# Design review: a minibinder for a Rhodospirillales DUF4864 protein

The target was a DUF4864 domain-containing protein from a Rhodospirillales bacterium: MKGLVPLITLIVSLFGPRVADATTLQPTELDRDDRFTIEYVVRAQLMAFREDDAERAFAYVTPHIRHRFHTAEAFVRMVRDRYPPVYRPGSVEFAEIRLTNDGALQTVFIVGPNDIAVMAHFLLQRQASGDWRIAGCSLQESDARAA

The starting design was a 68-residue minibinder: MRSRYRFLGLDPNDPYDQRVLIVFYRQAKEEGDEEGVEALKRFLYEAARRGGPTSSLEALIRAFESSD

Structure prediction before any mutation:
Amino acid sequence: MKGLVPLITLIVSLFGPRVADATTLQPTELDRDDRFTIEYVVRAQLMAFREDDAERAFAYVTPHIRHRFHTAEAFVRMVRDRYPPVYRPGSVEFAEIRLTNDGALQTVFIVGPNDIAVMAHFLLQRQASGDWRIAGCSLQESDARAA
Amino acid sequence: MRSRYRFLGLDPNDPYDQRVLIVFYRQAKEEGDEEGVEALKRFLYEAARRGGPTSSLEALIRAFESSD
Repeated sequence: MKGLVPLITLIVSLFGPRVADATTLQPTELDRDDRFTIEYVVRAQLMAFREDDAERAFAYVTPHIRHRFHTAEAFVRMVRDRYPPVYRPGSVEFAEIRLTNDGALQTVFIVGPNDIAVMAHFLLQRQASGDWRIAGCSLQESDARAA
Repeated sequence: MRSRYRFLGLDPNDPYDQRVLIVFYRQAKEEGDEEGVEALKRFLYEAARRGGPTSSLEALIRAFESSD
């Protein structure tokens, strides 16, 4: 009996190259699998930084960010130099996810080096492949001591 | 240091990054985070002052100012 052929690759080859790739329309709803995947991607990147796994940390960002930095080492160096609580996360607490026109915004509370508490907003964008990737992060340091 | 905000390697002159920065701006406004709004405005103004503004960046700055 002849096996079933997964033709997903053939369907993709029928469409020409995409500009900026990942610049697809974002969903207007998130199901349970989407929420789980979004949290997983952010958690996995934070763990990759903690474990000094530059290639894994770099795998979770959008193609646009990959193109800008070119190498995992350059990306991680930028995070290390500019985002110490993301580079060396201590405790991590996931909060709500909010939909925006440009992706899903995951709020995360991080206690970083020297017990500095920050609130991070990770913007994730759904890719044409169906994967979720990190398109940006905003970090807000707290003046108040973390509870 | 004037701002406690950091943006992950974003370039305010890059049109793709500008859309990401607008998301963070709107989030800061919804949270009532006036410091975050001002940090984003300063970030965009510094990019414009360095002589690299596009028409879309100038429109973003005007929209931020008019929404305040």

The site centred on the target's strand from A135 to S142, which paired with the binder's first strand. The binder's first helix lay across target L105, H121 and L123, with target R98 near one end and H64 and R68 near the other. Target M78 and Y83 offered a hydrophobic patch beside the paired strands.

All structures and outcomes here came from computation, and none was measured in a laboratory. Each trial was built on and compared with the best design up to that point, called the reference. Every swap was in the binder.

## 1. M1→S and Q27→H

Following M1→S and Q27→H, the binder was predicted to bind more strongly. In the first helix, H27 kept the glutamine's hydrogen bond to target R98 and its packing on L105 and H121, and its flat ring also rested against R98. Binder E31 traded a hydrogen bond to target H121 for a salt bridge with R98. Position 1 made no lasting contact either way, so the histidine was the likelier contributor, though it was not tested alone. Both swaps entered the reference.

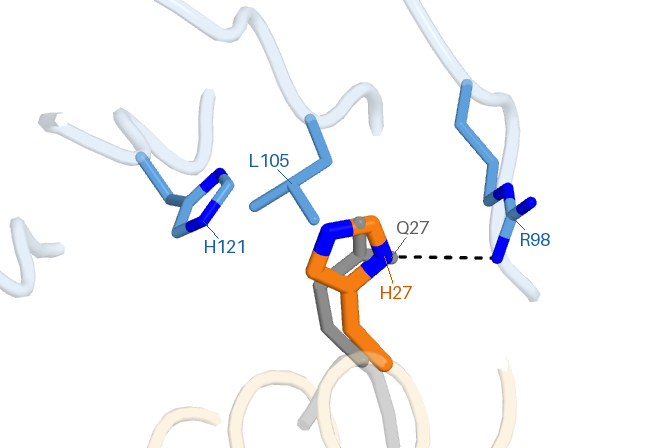
Q27→H beside target R98, L105 and H121, with the old side chain gray, the new one orange and target residues blue. Throughout, dashed lines are the polar contacts of just the one model drawn; the discussion ignores those that don't recur across predictions.

## 2. D14→S and E31→Q

The D14→S, E31→Q variant's predicted affinity fell sharply. Binder D14, in the loop before the first helix, had hydrogen-bonded to target H64 and formed a salt bridge with R68, while E31 had paired with target R98. The swaps removed a negative charge at each end of the helix. The variant could not be placed reliably on the target, leaving their separate effects unknown, and it was discarded.

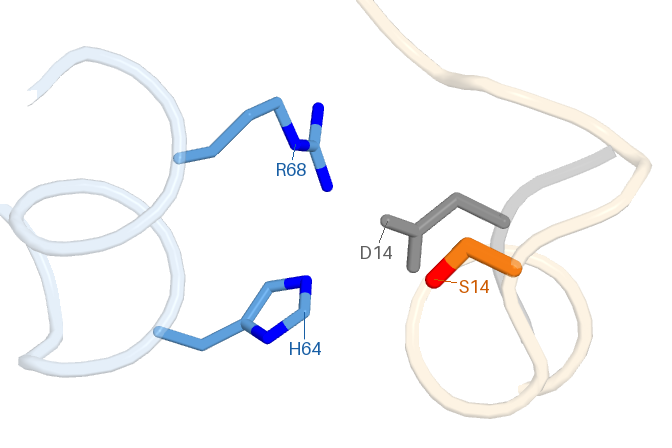
D14→S near target H64 and R68.

## 3. L8→I, D17→S and R19→A

Incorporating L8→I, D17→S and R19→A was expected to reduce affinity greatly. The binder's strand residue L8 had packed against target M78, Y83 and C137. In the helix, D17 had engaged target H64 and R68, and R19 had only grazed D102. With no dependable model of the new complex, the loss could not be traced to one swap. The reference stood.

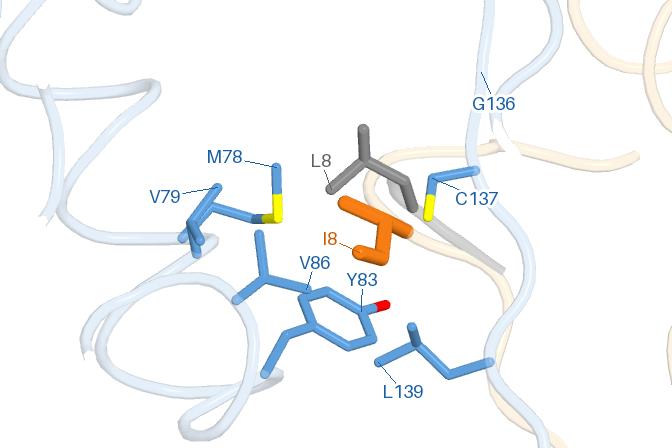
L8→I among target M78, Y83, C137 and L139.

## 4. Y16→L and D17→Y

With Y16→L and D17→Y, the binder was predicted to bind far more weakly. At the start of the helix, Y16 had leaned on target H64, and D17 had bonded to H64 and R68. Losing one ring and crowding another into the aspartate's place may have disturbed this corner, but the modelled complex was too uncertain to confirm it. Neither swap was kept.

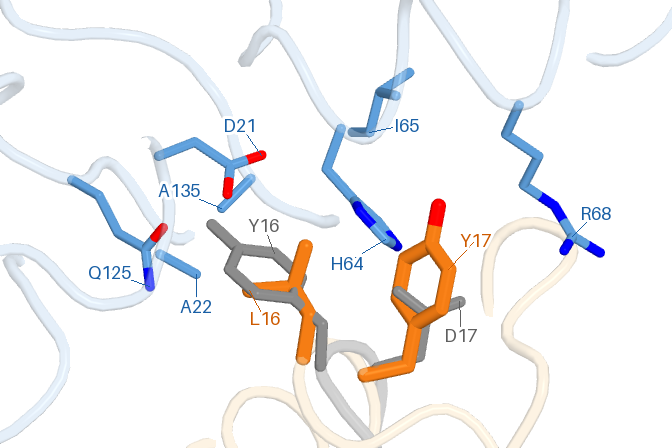
Y16→L and D17→Y near target H64, R68 and Q125.

## 5. S3→I and F7→Y

The S3→I, F7→Y variant's computed affinity increased. Both positions lay in the binder's strand. S3 had made no consistent contact, whereas I3 packed on target Q140. Y7 repeated the phenylalanine's contacts with target S138 and Y83. Binder R2 gained a backbone hydrogen bond with target D143, although binder Y5 and L8 lost hydrogen bonds. Isoleucine suits strands and may have steadied the pairing, but the two swaps were not separated. Both were carried forward.

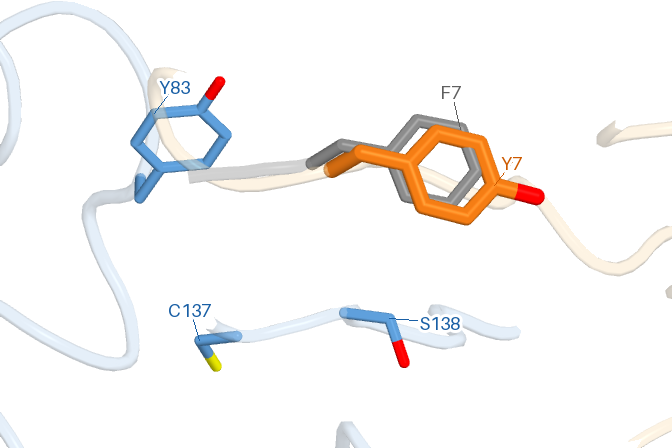
F7→Y beside target Y83, C137 and S138.

## 6. D17→G and E31→D

Incorporating D17→G and E31→D was predicted to reduce affinity. G17 lost the aspartate's bonds to target H64 and R68, though binder D11 picked up a salt bridge with R68. The shorter D31 still reached target R98. Glycine tends to loosen a helix, which may have mattered here, but the contacts did not settle the cause. The reference was unchanged.

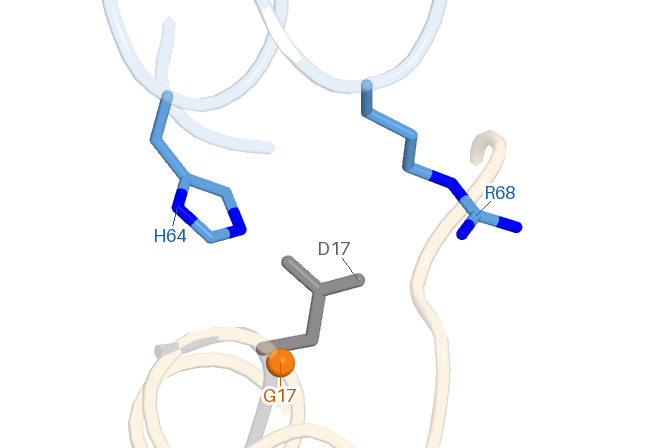
D17→G near target H64 and R68.

## 7. L8→I and L44→V

Following L8→I and L44→V, the model indicated stronger binding. In the reference, L8 had packed on target Y83 and C137. I8 also reached M78 and L139 while keeping the backbone pairing with C137, suggesting that its branched shape filled the patch better. Position 44, in the second helix, stayed clear of the target, although an indirect effect remained possible. Both swaps were adopted. Isoleucine at position 8 was therefore unlikely to explain trial 3 by itself.

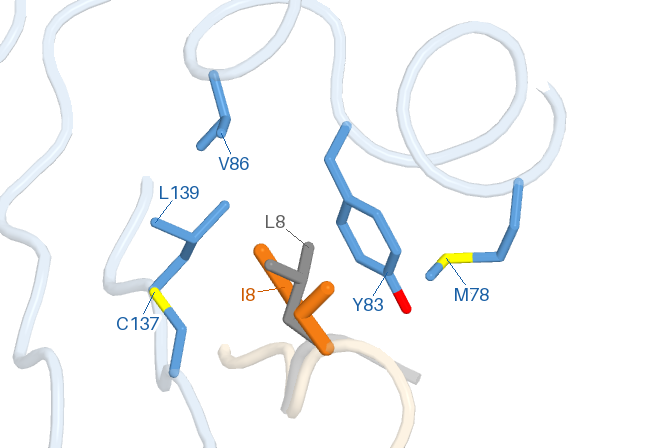
L8→I against target M78, Y83, C137 and L139.

## 8. Y16→R and F24→L

The Y16→R, F24→L variant's predicted affinity decreased steeply. F24, in the middle of the binder's helix, had spread across target L105, L123, G136, C137 and S138. Of these, L24 touched only S138. R16 still packed on target H64 but lost the tyrosine's contact with A22. The vacated hydrophobic surface at position 24 seemed the larger cost, and the variant was set aside.

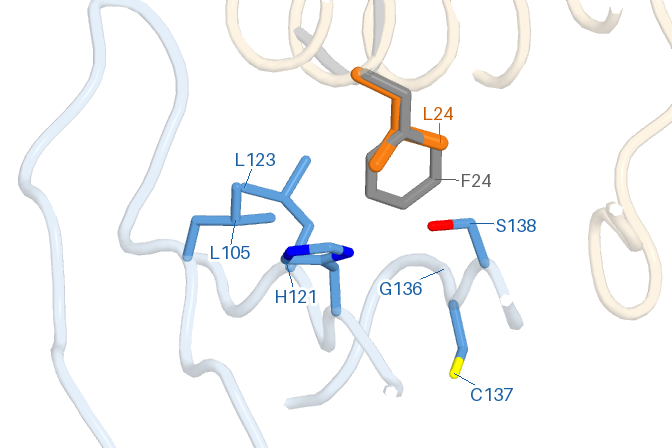
F24→L over target L105, H121, L123 and G136 to S138.

## 9. I8→V, F24→L and E31→L

Incorporating I8→V, F24→L and E31→L was expected to cut affinity severely. The swaps shrank the side chain on the target's M78 and Y83 patch, removed the ring over L105 and L123, and took away a charged partner of R98. No trustworthy bound arrangement emerged, so the harm could not be apportioned. The reference remained.

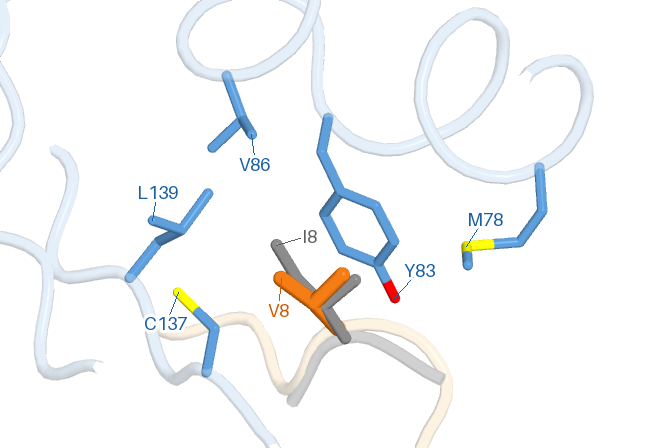
I8→V near target M78, Y83, C137 and L139.

## 10. R2→K, Y16→I and F24→Q

After R2→K, Y16→I and F24→Q, modelled binding was much weaker. Q24 hydrogen-bonded to target S138 and the backbone of H121, but no longer packed on L105, L123, G136 or C137. Polar bonds apparently made a poor substitute for a broad ring. I16 kept contact with target H64 but not A22, and K2 made a backbone bond to target D143 in place of the arginine's salt bridge. None of the swaps was retained.

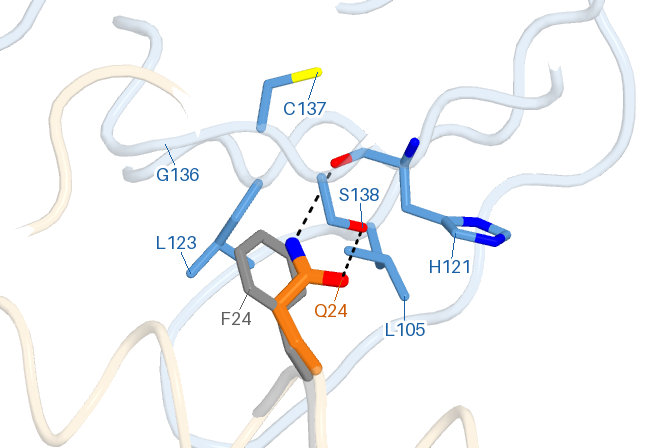
F24→Q beside target L105, H121, L123 and S138.

## 11. E31→Q and S67→A

The E31→Q, S67→A variant's predicted affinity was about the same. Q31 gave up the salt bridge and only brushed target R98, while position 67, in the third helix, stayed off the interface. That bridge thus looked dispensable, which cast suspicion on D14→S in trial 2, albeit against a different reference. The swaps were not carried forward.

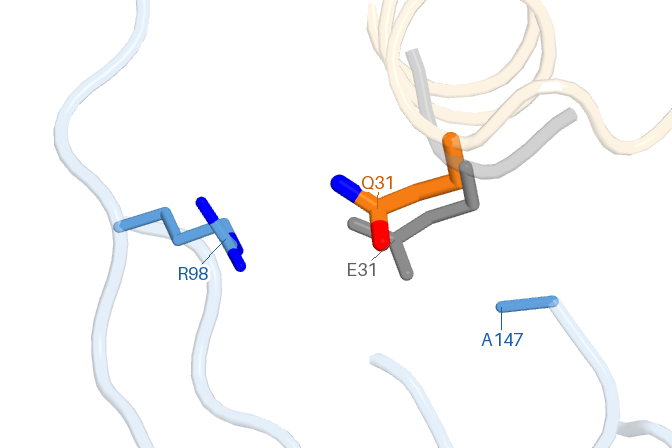
E31→Q near target R98 and A147.

## 12. V20→W and F24→V

Incorporating V20→W and F24→V was predicted to reduce affinity drastically. V20 had sat against target L123 and A135, one helical turn from F24. Tryptophan may have been too bulky there, and valine too small to cover the phenylalanine's footprint. Both explanations remained tentative because the complex could not be modelled with confidence. The reference held.

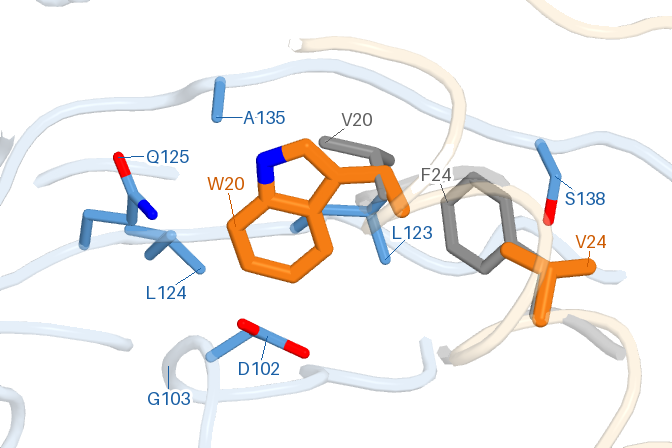
V20→W and F24→V near target L123, A135 and S138.

## 13. D11→R and H27→D

Following D11→R and H27→D, the binder was expected to bind about as strongly as before. D27 formed a salt bridge with target R98 and kept contact with L105, but lost the ring's packing on H121. In the loop, D11 had scarcely met target R68, whereas R11 packed against it despite their like charges. The effects may have cancelled, or each may have been small. The reference was retained.

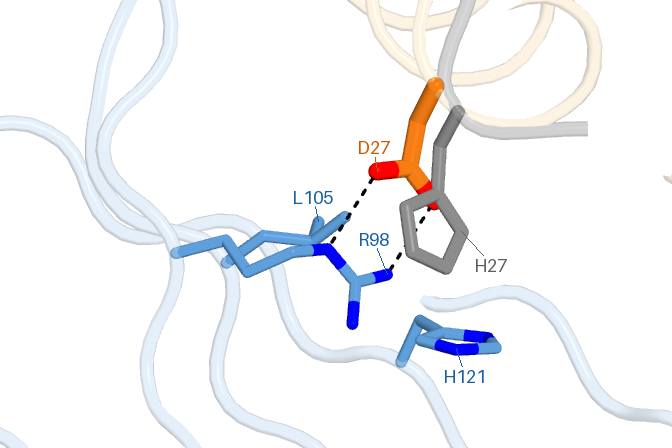
H27→D beside target R98, L105 and H121.

## 14. F24→I and E31→D

The F24→I, E31→D variant's computed affinity dropped markedly, and its placement on the target was unreliable. D31 had preserved the bridge to target R98 in trial 6, so losing the ring over target L105 and L123 was the more plausible main cause. Isoleucine is hydrophobic but lacks phenylalanine's reach and flat face. The variant was dropped.

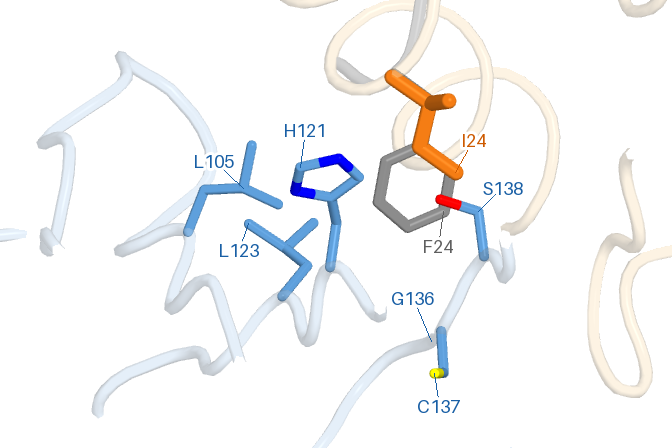
F24→I over target L105, H121, L123 and G136 to S138.

## 15. R6→F, D17→S and V20→A

Incorporating R6→F, D17→S and V20→A was predicted to boost affinity. In the strand, R6 had hydrogen-bonded to the backbone of target R82 but also brought two positive charges together. F6 removed that repulsion and packed on target L139 and E141 as well as Y83.

S17 lost the salt bridge with target R68, as did binder D14, and A20 made only faint contact with target L123 and A135. Meanwhile, binder V23 reached target L105 and F24 regained H121, perhaps because the smaller side chains let the helix settle. No swap was isolated, but the D17 bridge was evidently not essential. All three entered the reference.

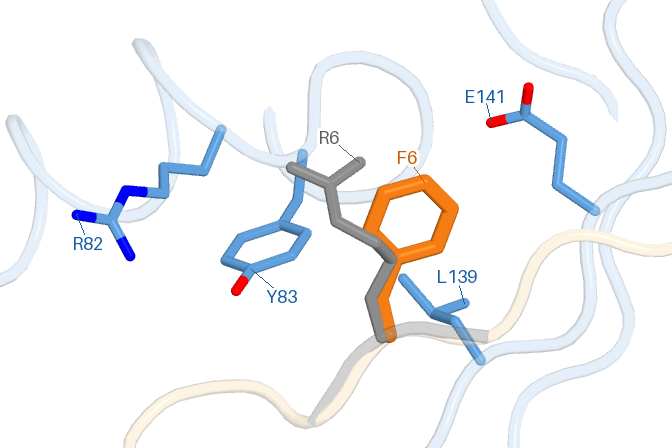
R6→F among target R82, Y83, L139 and E141.

## 16. Y5→H and F6→Y

With Y5→H and F6→Y, the binder was predicted to bind more weakly. H5 still packed on target Q140, and Y6 kept the contacts with target Y83, L139 and E141. These unchanged strand contacts did not explain the decline. Neither swap was adopted.

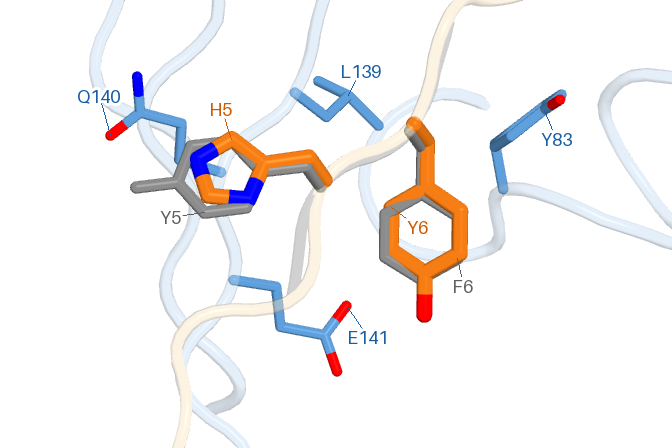
F6→Y and Y5→H beside target Y83, L139, Q140 and E141.

## The final design and what the predictions favor

The best design came from trial 15, with a confidently modelled interface and far stronger predicted binding than the start: SRIRYFYIGLDPNDPYSQRALIVFYRHAKEEGDEEGVEALKRFVYEAARRGGPTSSLEALIRAFESSD

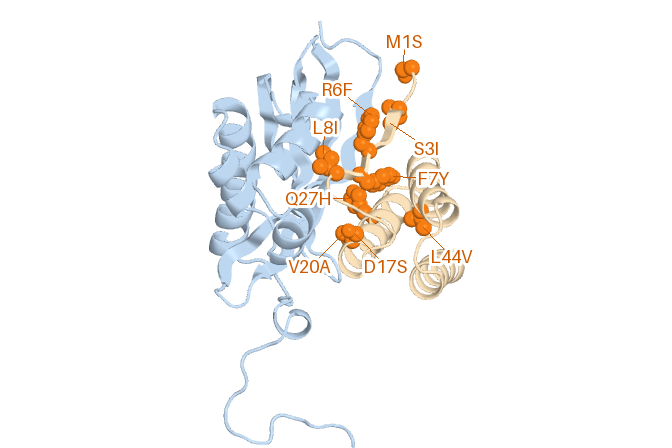
The whole final complex, with the target pale blue, the binder pale orange and side chains that differ from the start as orange spheres.

The predictions favored a binder strand that paired with target C137, L139 and E141 and carried hydrophobic side chains. The best version had isoleucine at position 3 on target Q140, tyrosines at 5 and 7, phenylalanine at 6 on target Y83 and L139, and isoleucine at 8 in the M78 and Y83 patch.

In the helix, the strongest pattern was phenylalanine at position 24, covering target L105, H121, L123 and G136 to S138. Every variant that replaced it fared far worse, although each carried other swaps. Binder D14 and Y16, both against target H64, were also worth preserving, on less direct evidence. Small residues sufficed at 17 and 20, and histidine or aspartate served at 27. The salt bridge from binder E31 to target R98 appeared optional.

The predictions argued above all against aliphatic or polar replacements for binder F24. More tentatively, they disfavored bulky rings at 17 or 20, glycine at 17, and histidine at 5 combined with tyrosine at 6.